Student: Which surface of the target, a TusE/DsrC/DsvC family sulfur relay protein from a Hyphomicrobiales bacterium, does this minibinder cover?
The target sequence is: MHDILHPSQTGQNNEFPNAPVGWTTTEAQEKALAFGIKLGEDHWELVKVLQGCYAEDQNPPVRRLCDALAAVFKPRGGRKYLQQLFPGGPVTQGCAIAGLEPPAGTTNGSVGSVQ
The starting binder is: SEEEREEVDAHLEMVREYFEEIINSKASAERKRRRVLRVKSIIDKAAEARGNEYLLRRLEELVREILREIDEQDQ

Predicted structure:
């Protein structure tokens, strides 16, 4: 009779290394669904970019978030493509889906939409 | 308006597809009902913030239908 050690339940890979505590992809999918967005590969990449920005600066200005997204998505159509992915604004909707507080000082999501 | 209703109907089509994934999962009926109601609550809050009463009504109808299907599976 072998004594079997149970593997650690924390051994799963985390595809979102900068995710906020308690954030799950299921919750992100449900928030995206509330916006009428079906999350695909590019949406998830945007979420990772935003979470990374917040890991470097807990209060990033909206301009830094917009610039980071534009840089990553430049080869895929840049601002136009980002607007197609997130019709209500890639920073506003992306932060909500990513479990991040949107940047302070925005009075509307148009700053993120204008990028 | 007619265009706004078409957008809501398309949105509800995506919501229905998500609910079908829940229905077809291996979770218990209670867990399925809880997830459906959680999703409803999230969408209701977004619709209420925009005053979208058409979405609220159509979602209520859809959720009632989905919960009935879960109950039928459970039997």
């Amino acid at each position: 009779m072998h004594d079997i050690l149970h593997p650690s339940q924390t051994g799963q890979n985390n595809e979102f290394p900068n995710a906020p505590v308690g954030w799950t992809t299921t919750e992100a999918q449900e928030k995206a669904l509330a916006f009428g967005i079906k999350l695909g590969e590019d949406h998830w990449e945007l979420v990772k970019v935003l979470q990374g920005c917040y890991a470097e600066d807990q209060n990033p200005p909206v301009r830094r978030l917009c610039d980071a997204l534009a840089a990553v998505f430049k080869p895929r159509g840049g601002r136009k493509y980002l607007q197609q992915l997130f019709p209500g604004g890639p920073v506003t909707q992306g932060c909500a889906i990513a479990g991040l507080e949107p940047p302070a000082g925005t009075t509307n999501g148009s700053v993120g939409s204008v990028q | 308006s007619e265009e706004e209703r078409e957008e809501v109907d398309a949105h509800l089509e995506m919501v229905r597809e998500y609910f079908e994934e829940i229905i077809n999962s291996k979770a218990s009926a209670e867990r399925k009902r809880r997830r459906v109601l959680r999703v409803k609550s999230i969408i209701d809050k977004a619709a209420e913030a925009r005053g979208n009463e058409y979405l609220l009504r159509r979602l209520e109808e859809l959720v009632r239908e989905i919960l009935r299907e879960i109950d039928e599976q459970d039997q």

Tutor: Its first two helices cover a target helix bearing Glu30, Leu33, Ala34 and Phe35, and the following loop, Gly36 to Lys38. All structures and outcomes here come from computation, not from experiment.

Student: What happens with arginine in place of the binder's Leu55?

Tutor: The edit is predicted to be neutral and is not kept. Neither side chain, on the third helix, holds a steady contact with the target, although the binder's Ile42 now settles against target Glu30.

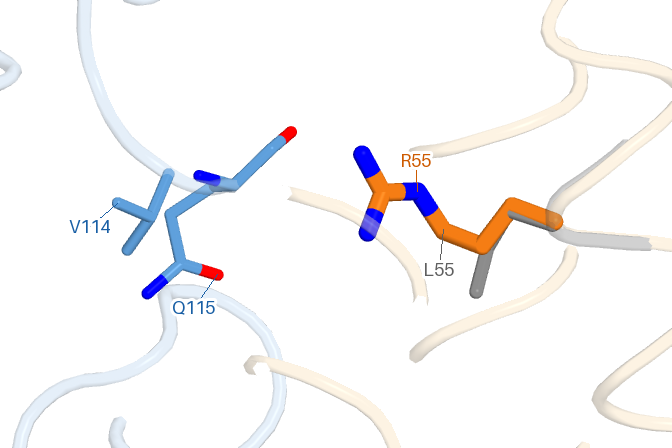
Arginine in place of Leu55 near target Val114 and Gln115, the old binder overlaid on the new pose, with the old side chain gray, the new orange and target residues blue. Only one of the repeated predictions is pictured each time, with dashes for its possible hydrogen bonds; only those that persist from model to model count as bonds in the text.

Student: And asparagine in place of Val39, on the binder's second helix?

Tutor: It ranks about the same, so valine stays. Both lie against target Glu30, and asparagine adds a hydrogen bond to it, while binder Ala46 meets target Ala34. The bond may only repay the cost of taking an amide out of water.

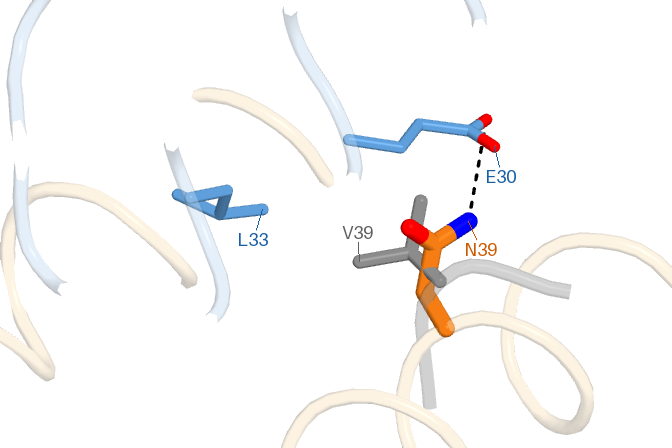
Asparagine in place of Val39, with target Glu30 and Leu33.

Student: What about glutamate in place of Val15 with methionine in place of Arg50?

Tutor: Predicted affinity decreases sharply, and no reliable binding arrangement emerges. Val15, on the first helix, rests on target Leu33, while Arg50, on the second, has no stable contact. A charge beside leucine is plausibly costly, but the edits cannot be separated.

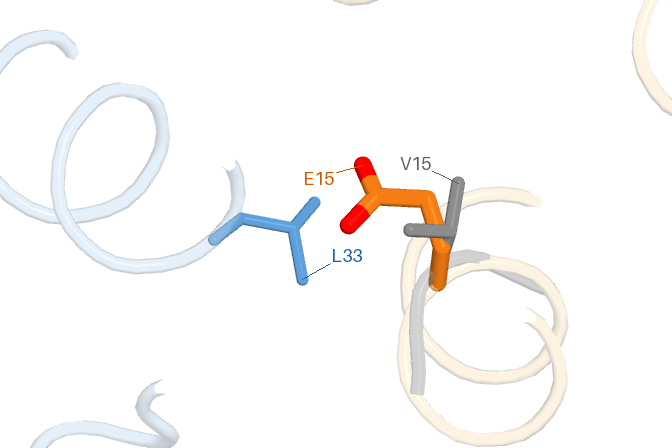
Glutamate in place of Val15 beside target Leu33, with the variant overlaid on the earlier pose.

Student: How does aspartate in place of His11 fare, with serine in place of Ala46?

Tutor: This design ranks far worse, and its placement is uncertain. His11, on the first helix, hydrogen bonds to the backbone of target Leu33 and Gly36, while Ala46 only grazes Ala34. Aspartate cannot donate to backbone carbonyls as histidine can, which may matter, though serine could share the blame.

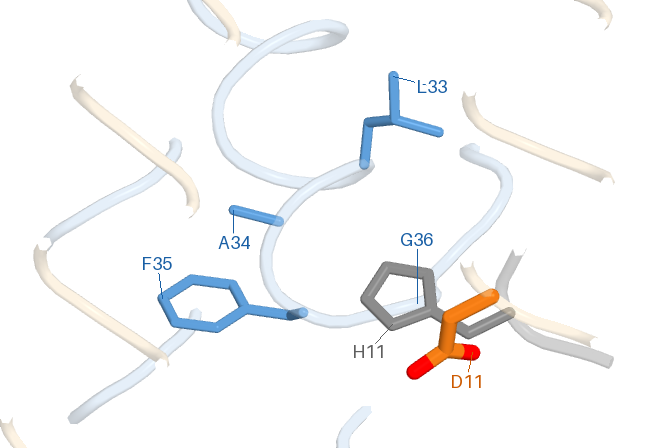
Aspartate in place of His11, with target Leu33 through Gly36.

Student: Suppose we put tyrosine in place of Val15.

Tutor: That is a poorer predicted binder. Tyrosine still contacts target Leu33, but the binder's His11 loses its hydrogen bond to that residue's backbone. The bulky ring probably nudges its neighbour out of position.

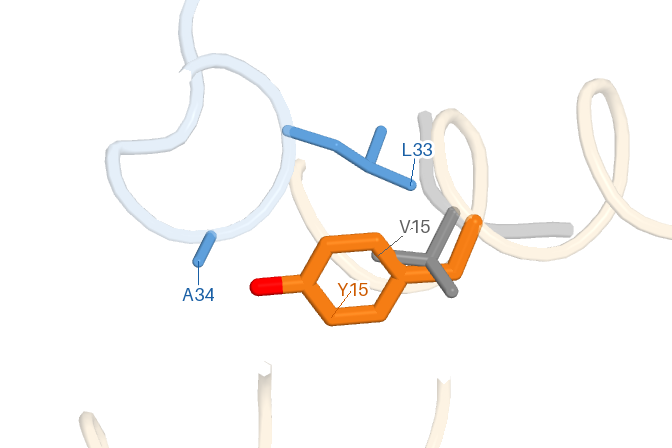
Tyrosine in place of Val15, with target Leu33 and Ala34.

Student: What does threonine in place of Arg38 do?

Tutor: It is inferior by the score. From the second helix, arginine forms a salt bridge with target Glu30. Threonine, short and uncharged, hardly reaches it, so the lost charge pairing is the likely cause.

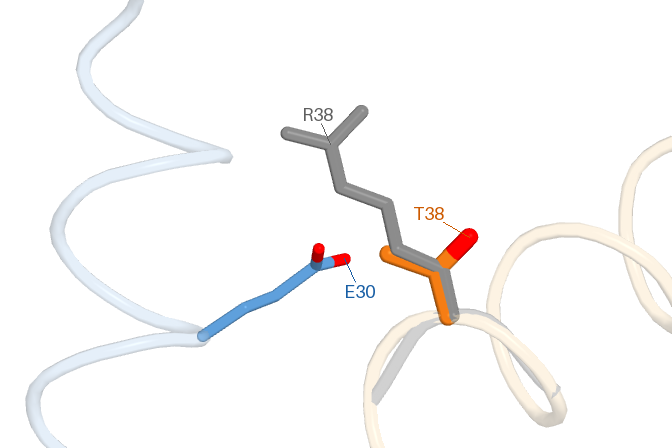
Threonine in place of Arg38 near target Glu30, with the old binder overlaid on the new pose.

Student: And lysine in place of Arg35, on the same helix?

Tutor: The edit is predicted to be strongly deleterious. Arginine only brushes target Thr26 and Glu30, and lysine brushes Glu30. Binder Val15 also loses contact with target Leu33, but the contacts do not explain so large a drop.

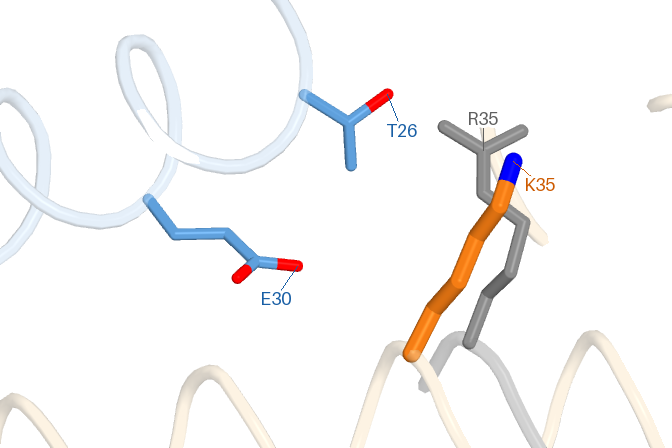
Lysine in place of Arg35, with target Thr26 and Glu30.

Student: What of phenylalanine in place of Met14 with alanine in place of Arg38?

Tutor: The pair ranks much worse, with no dependable pose. Met14, on the first helix, lies against target Gly36 and Lys38, where a rigid ring may fit badly, and alanine cannot keep the salt bridge to Glu30. Either edit could contribute.

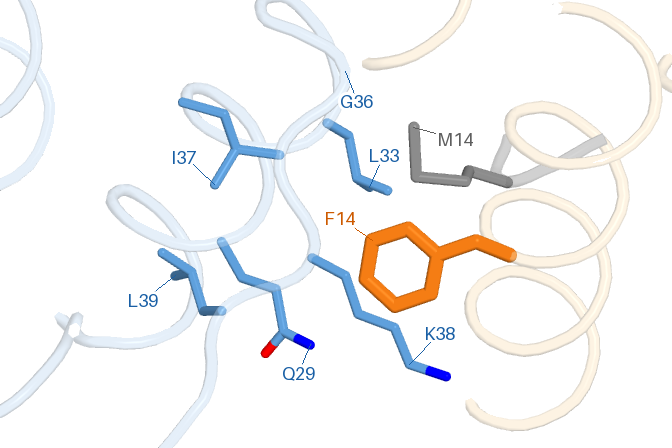
Phenylalanine in place of Met14, with target Leu33 and the loop from Gly36 to Leu39.

Student: How about leucine in place of Ile42 with alanine in place of Glu48?

Tutor: Predicted affinity increases, and this becomes the best design so far. Both positions are on the second helix. Isoleucine only skims target Glu30 and Ala34, whereas leucine presses against Glu30; position 48 has no steady contact either way. Closer packing could help, as could the preference of both new residues for helices, but neither edit is isolated.

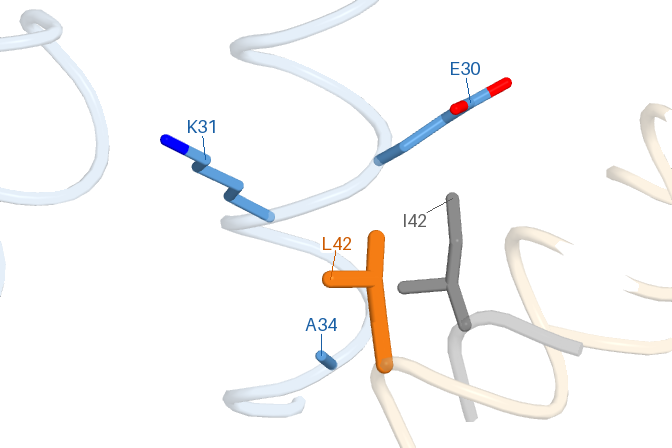
Leucine in place of Ile42, with target Glu30, Lys31 and Ala34.

Student: On that design, what does valine in place of Ile43 do?

Tutor: It is superior by the score and is carried forward too. Both side chains sit against target Ala34 from the second helix, so the contacts give no clear reason. Perhaps the smaller one lets the helices seat more comfortably.

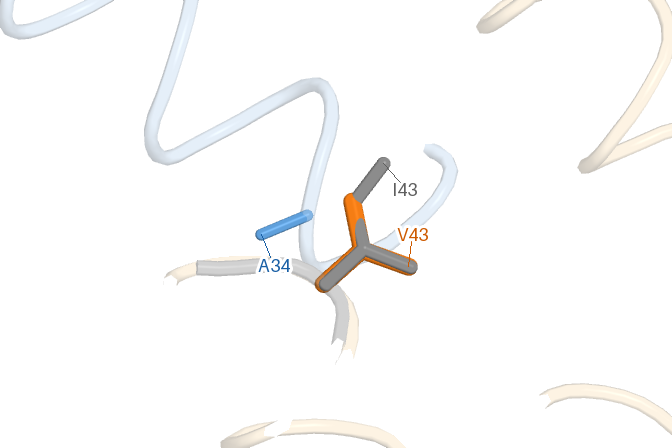
Valine in place of Ile43, with target Ala34.

Student: And methionine in place of Tyr18, on the first helix?

Tutor: This is a far poorer predicted binder than the best design so far. Tyrosine lies on target Glu30 and Leu33 and hydrogen bonds to Glu30. Methionine touches both, plus Gln29, but lacks that bond, and binder His11 loses its bond to the Gly36 backbone. A salt bridge regained between binder Glu17 and target Lys38 does not compensate.

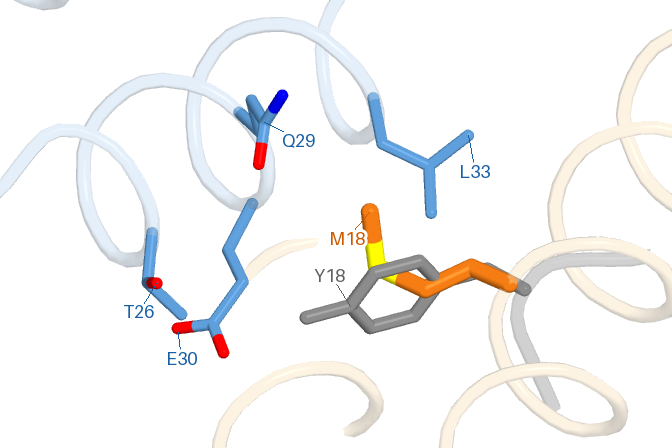
Methionine in place of Tyr18, with target Thr26, Gln29, Glu30 and Leu33.

Student: What about arginine in place of Tyr18 with valine in place of Arg38?

Tutor: Predicted affinity decreases greatly. Arg18 forms a salt bridge with target Glu30 and still touches Leu33, while Val38 scarcely reaches Glu30. Relocating the salt bridge apparently cannot replace the original combination of ring and arginine.

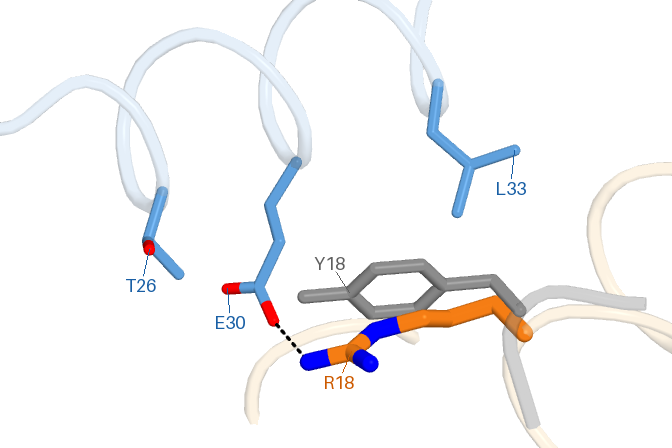
Arginine in place of Tyr18, with target Thr26, Glu30 and Leu33.

Student: What comes of histidine in place of Arg35?

Tutor: It ranks worse. In the best design so far, Arg35 forms a salt bridge with target Glu30. Histidine lies against Glu30 and hydrogen bonds to it, but is mostly uncharged and probably a weaker partner.

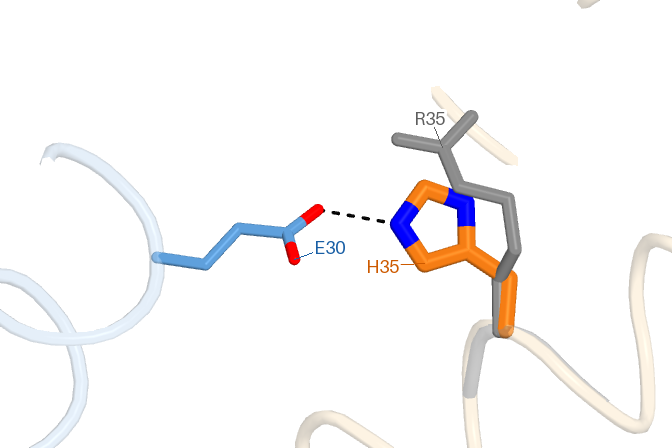
Histidine in place of Arg35 beside target Glu30, with the old binder overlaid on the new pose.

Student: And histidine in place of Met14?

Tutor: That is far inferior by the score. Methionine by now spreads across target Leu33, Gly36, Ile37 and Lys38. Histidine keeps only Lys38, although binder Ala46 gains contact with target Phe35. A flexible, nonpolar chain seems to follow this loop better than a ring.

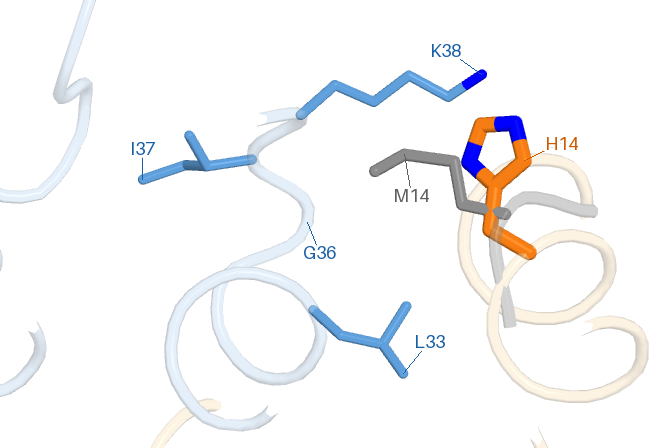
Histidine in place of Met14, with target Leu33, Gly36, Ile37 and Lys38.

Student: Suppose we combine aspartate in place of Arg35 with asparagine in place of Leu42.

Tutor: Together they are predicted to be deleterious. Asp35 gives up the salt bridge to target Glu30, and Asn42 only grazes Glu30 and Ala34, whereas leucine rests firmly on Glu30. The cost of each loss is unknown.

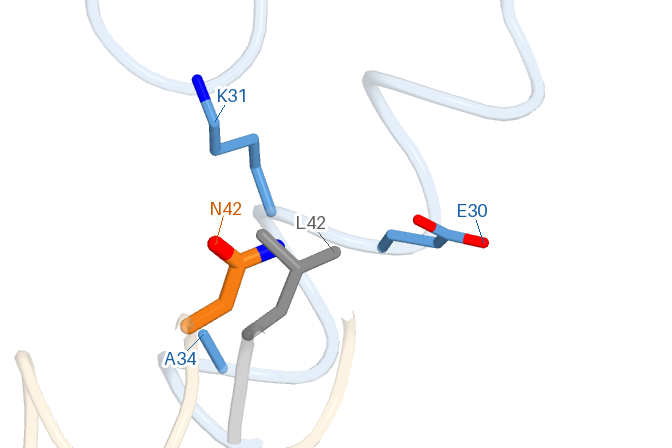
Asparagine in place of Leu42, with target Glu30, Lys31 and Ala34.

Student: What does phenylalanine in place of Tyr18 do?

Tutor: Predicted affinity decreases. The ring still covers target Glu30 and Leu33, but without the hydroxyl there is no hydrogen bond to Glu30. Since methionine costs more, both ring and hydroxyl appear to matter.

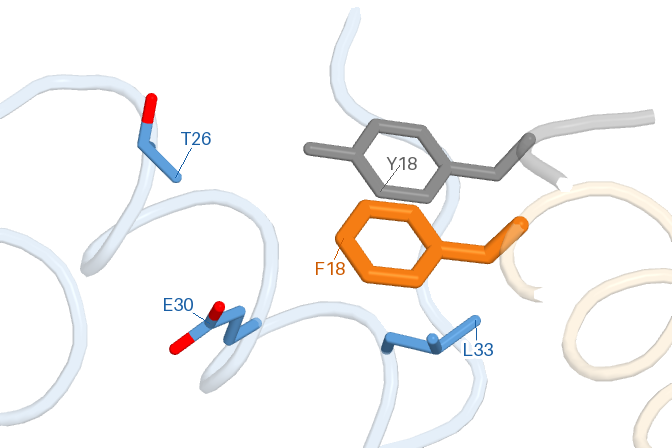
Phenylalanine in place of Tyr18, with target Thr26, Glu30 and Leu33.

Student: And isoleucine in place of Val15?

Tutor: The ranking is essentially unchanged, and valine is retained. Isoleucine meets target Leu33 just as valine does. The site seems to have room for an extra carbon, though not for tyrosine's ring.

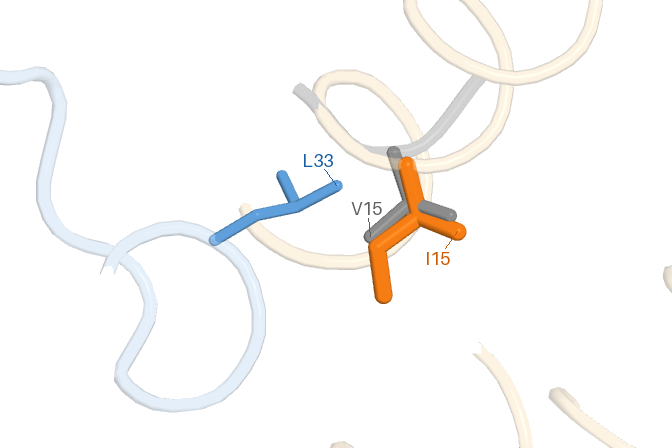
Isoleucine in place of Val15, with target Leu33.

Student: How about aspartate in place of Arg35 with valine in place of Ala46?

Tutor: This is a better predicted binder, and both edits enter the best design so far. Asp35 loses the salt bridge to target Glu30. Alanine touches target Ala34, while valine extends to Phe35 as well. Binder His11 gains a hydrogen bond to the Ala34 backbone, and binder Arg50 one to the Phe35 backbone. A closer fit at the end of the target helix may outweigh the lost bridge, but neither edit appears alone.

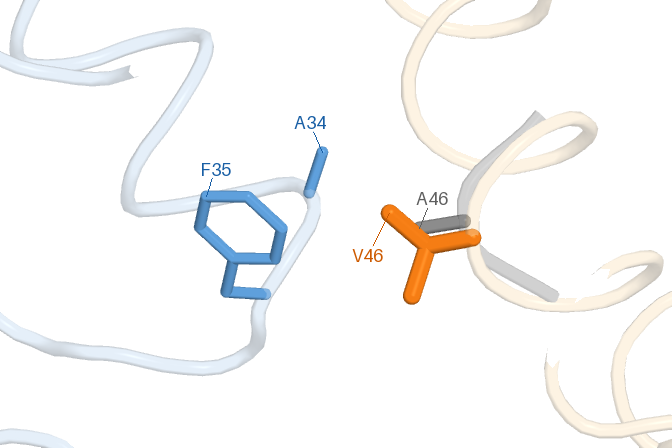
Valine in place of Ala46, with target Ala34 and Phe35.

Student: What about alanine in place of Val39 with phenylalanine in place of Leu42?

Tutor: The design ranks far worse. Both positions still touch target Glu30, and phenylalanine also reaches Lys31, but binder Arg50 loses its bond to the Phe35 backbone. The larger ring or the smaller alanine may shift the second helix.

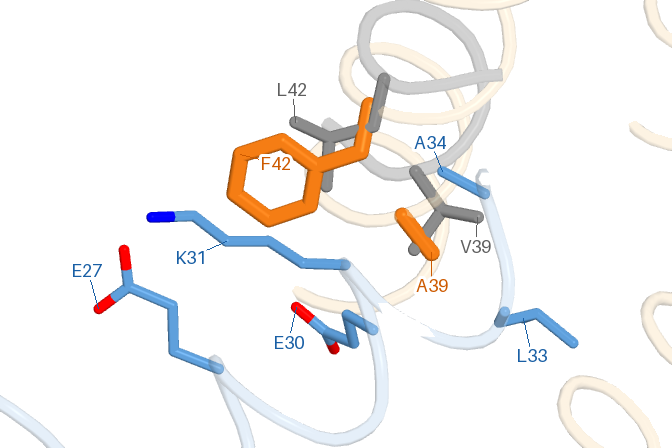
Alanine in place of Val39 and phenylalanine in place of Leu42, with target Glu30, Lys31, Leu33 and Ala34.

Student: Which design is best overall?

Tutor: The one carrying Asp35, Leu42, Val43, Val46 and Ala48. It ranks far better than the start, and its interface is predicted with confidence.
Its sequence is: SEEEREEVDAHLEMVREYFEEIINSKASAERKRRDVLRVKSLVDKVAAARGNEYLLRRLEELVREILREIDEQDQ

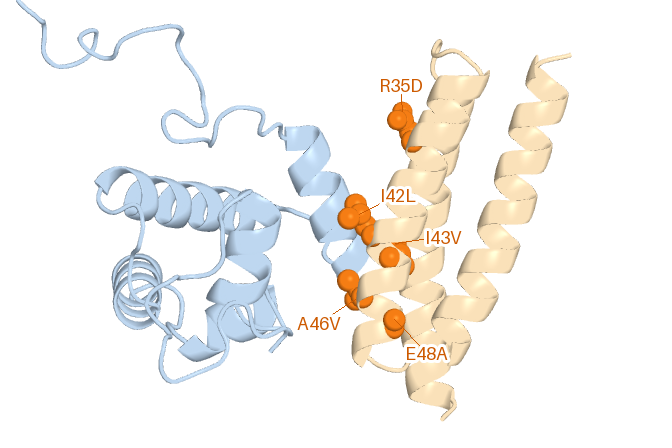
The final complex, with the target pale blue, the binder pale orange and side chains that differ from the start as orange spheres.

Student: So what does this target want from a binder?

Tutor: The predictions favor surrounding target Glu30 with the binder's Tyr18, for its ring and hydroxyl, and Arg38, for its charge, with Val39 and Leu42 alongside. Asparagine is tolerated at 39. Position 35 depends on context: lysine and histidine each rank below arginine, yet aspartate works in company with Val46.

Along target Leu33, Ala34 and Phe35, they favor compact nonpolar side chains: valine or isoleucine at binder position 15, and valine at 43 and, alongside Asp35, at 46. Flexible Met14 covers the target loop, while His11 and Arg50 hydrogen bond to the target backbone.

The predictions argue against rings at binder positions 14 and 15, replacing Tyr18 and shortening Arg38. Acidic residues at 11 or 15, and asparagine or phenylalanine at 42, also look risky, though they appear only in paired edits.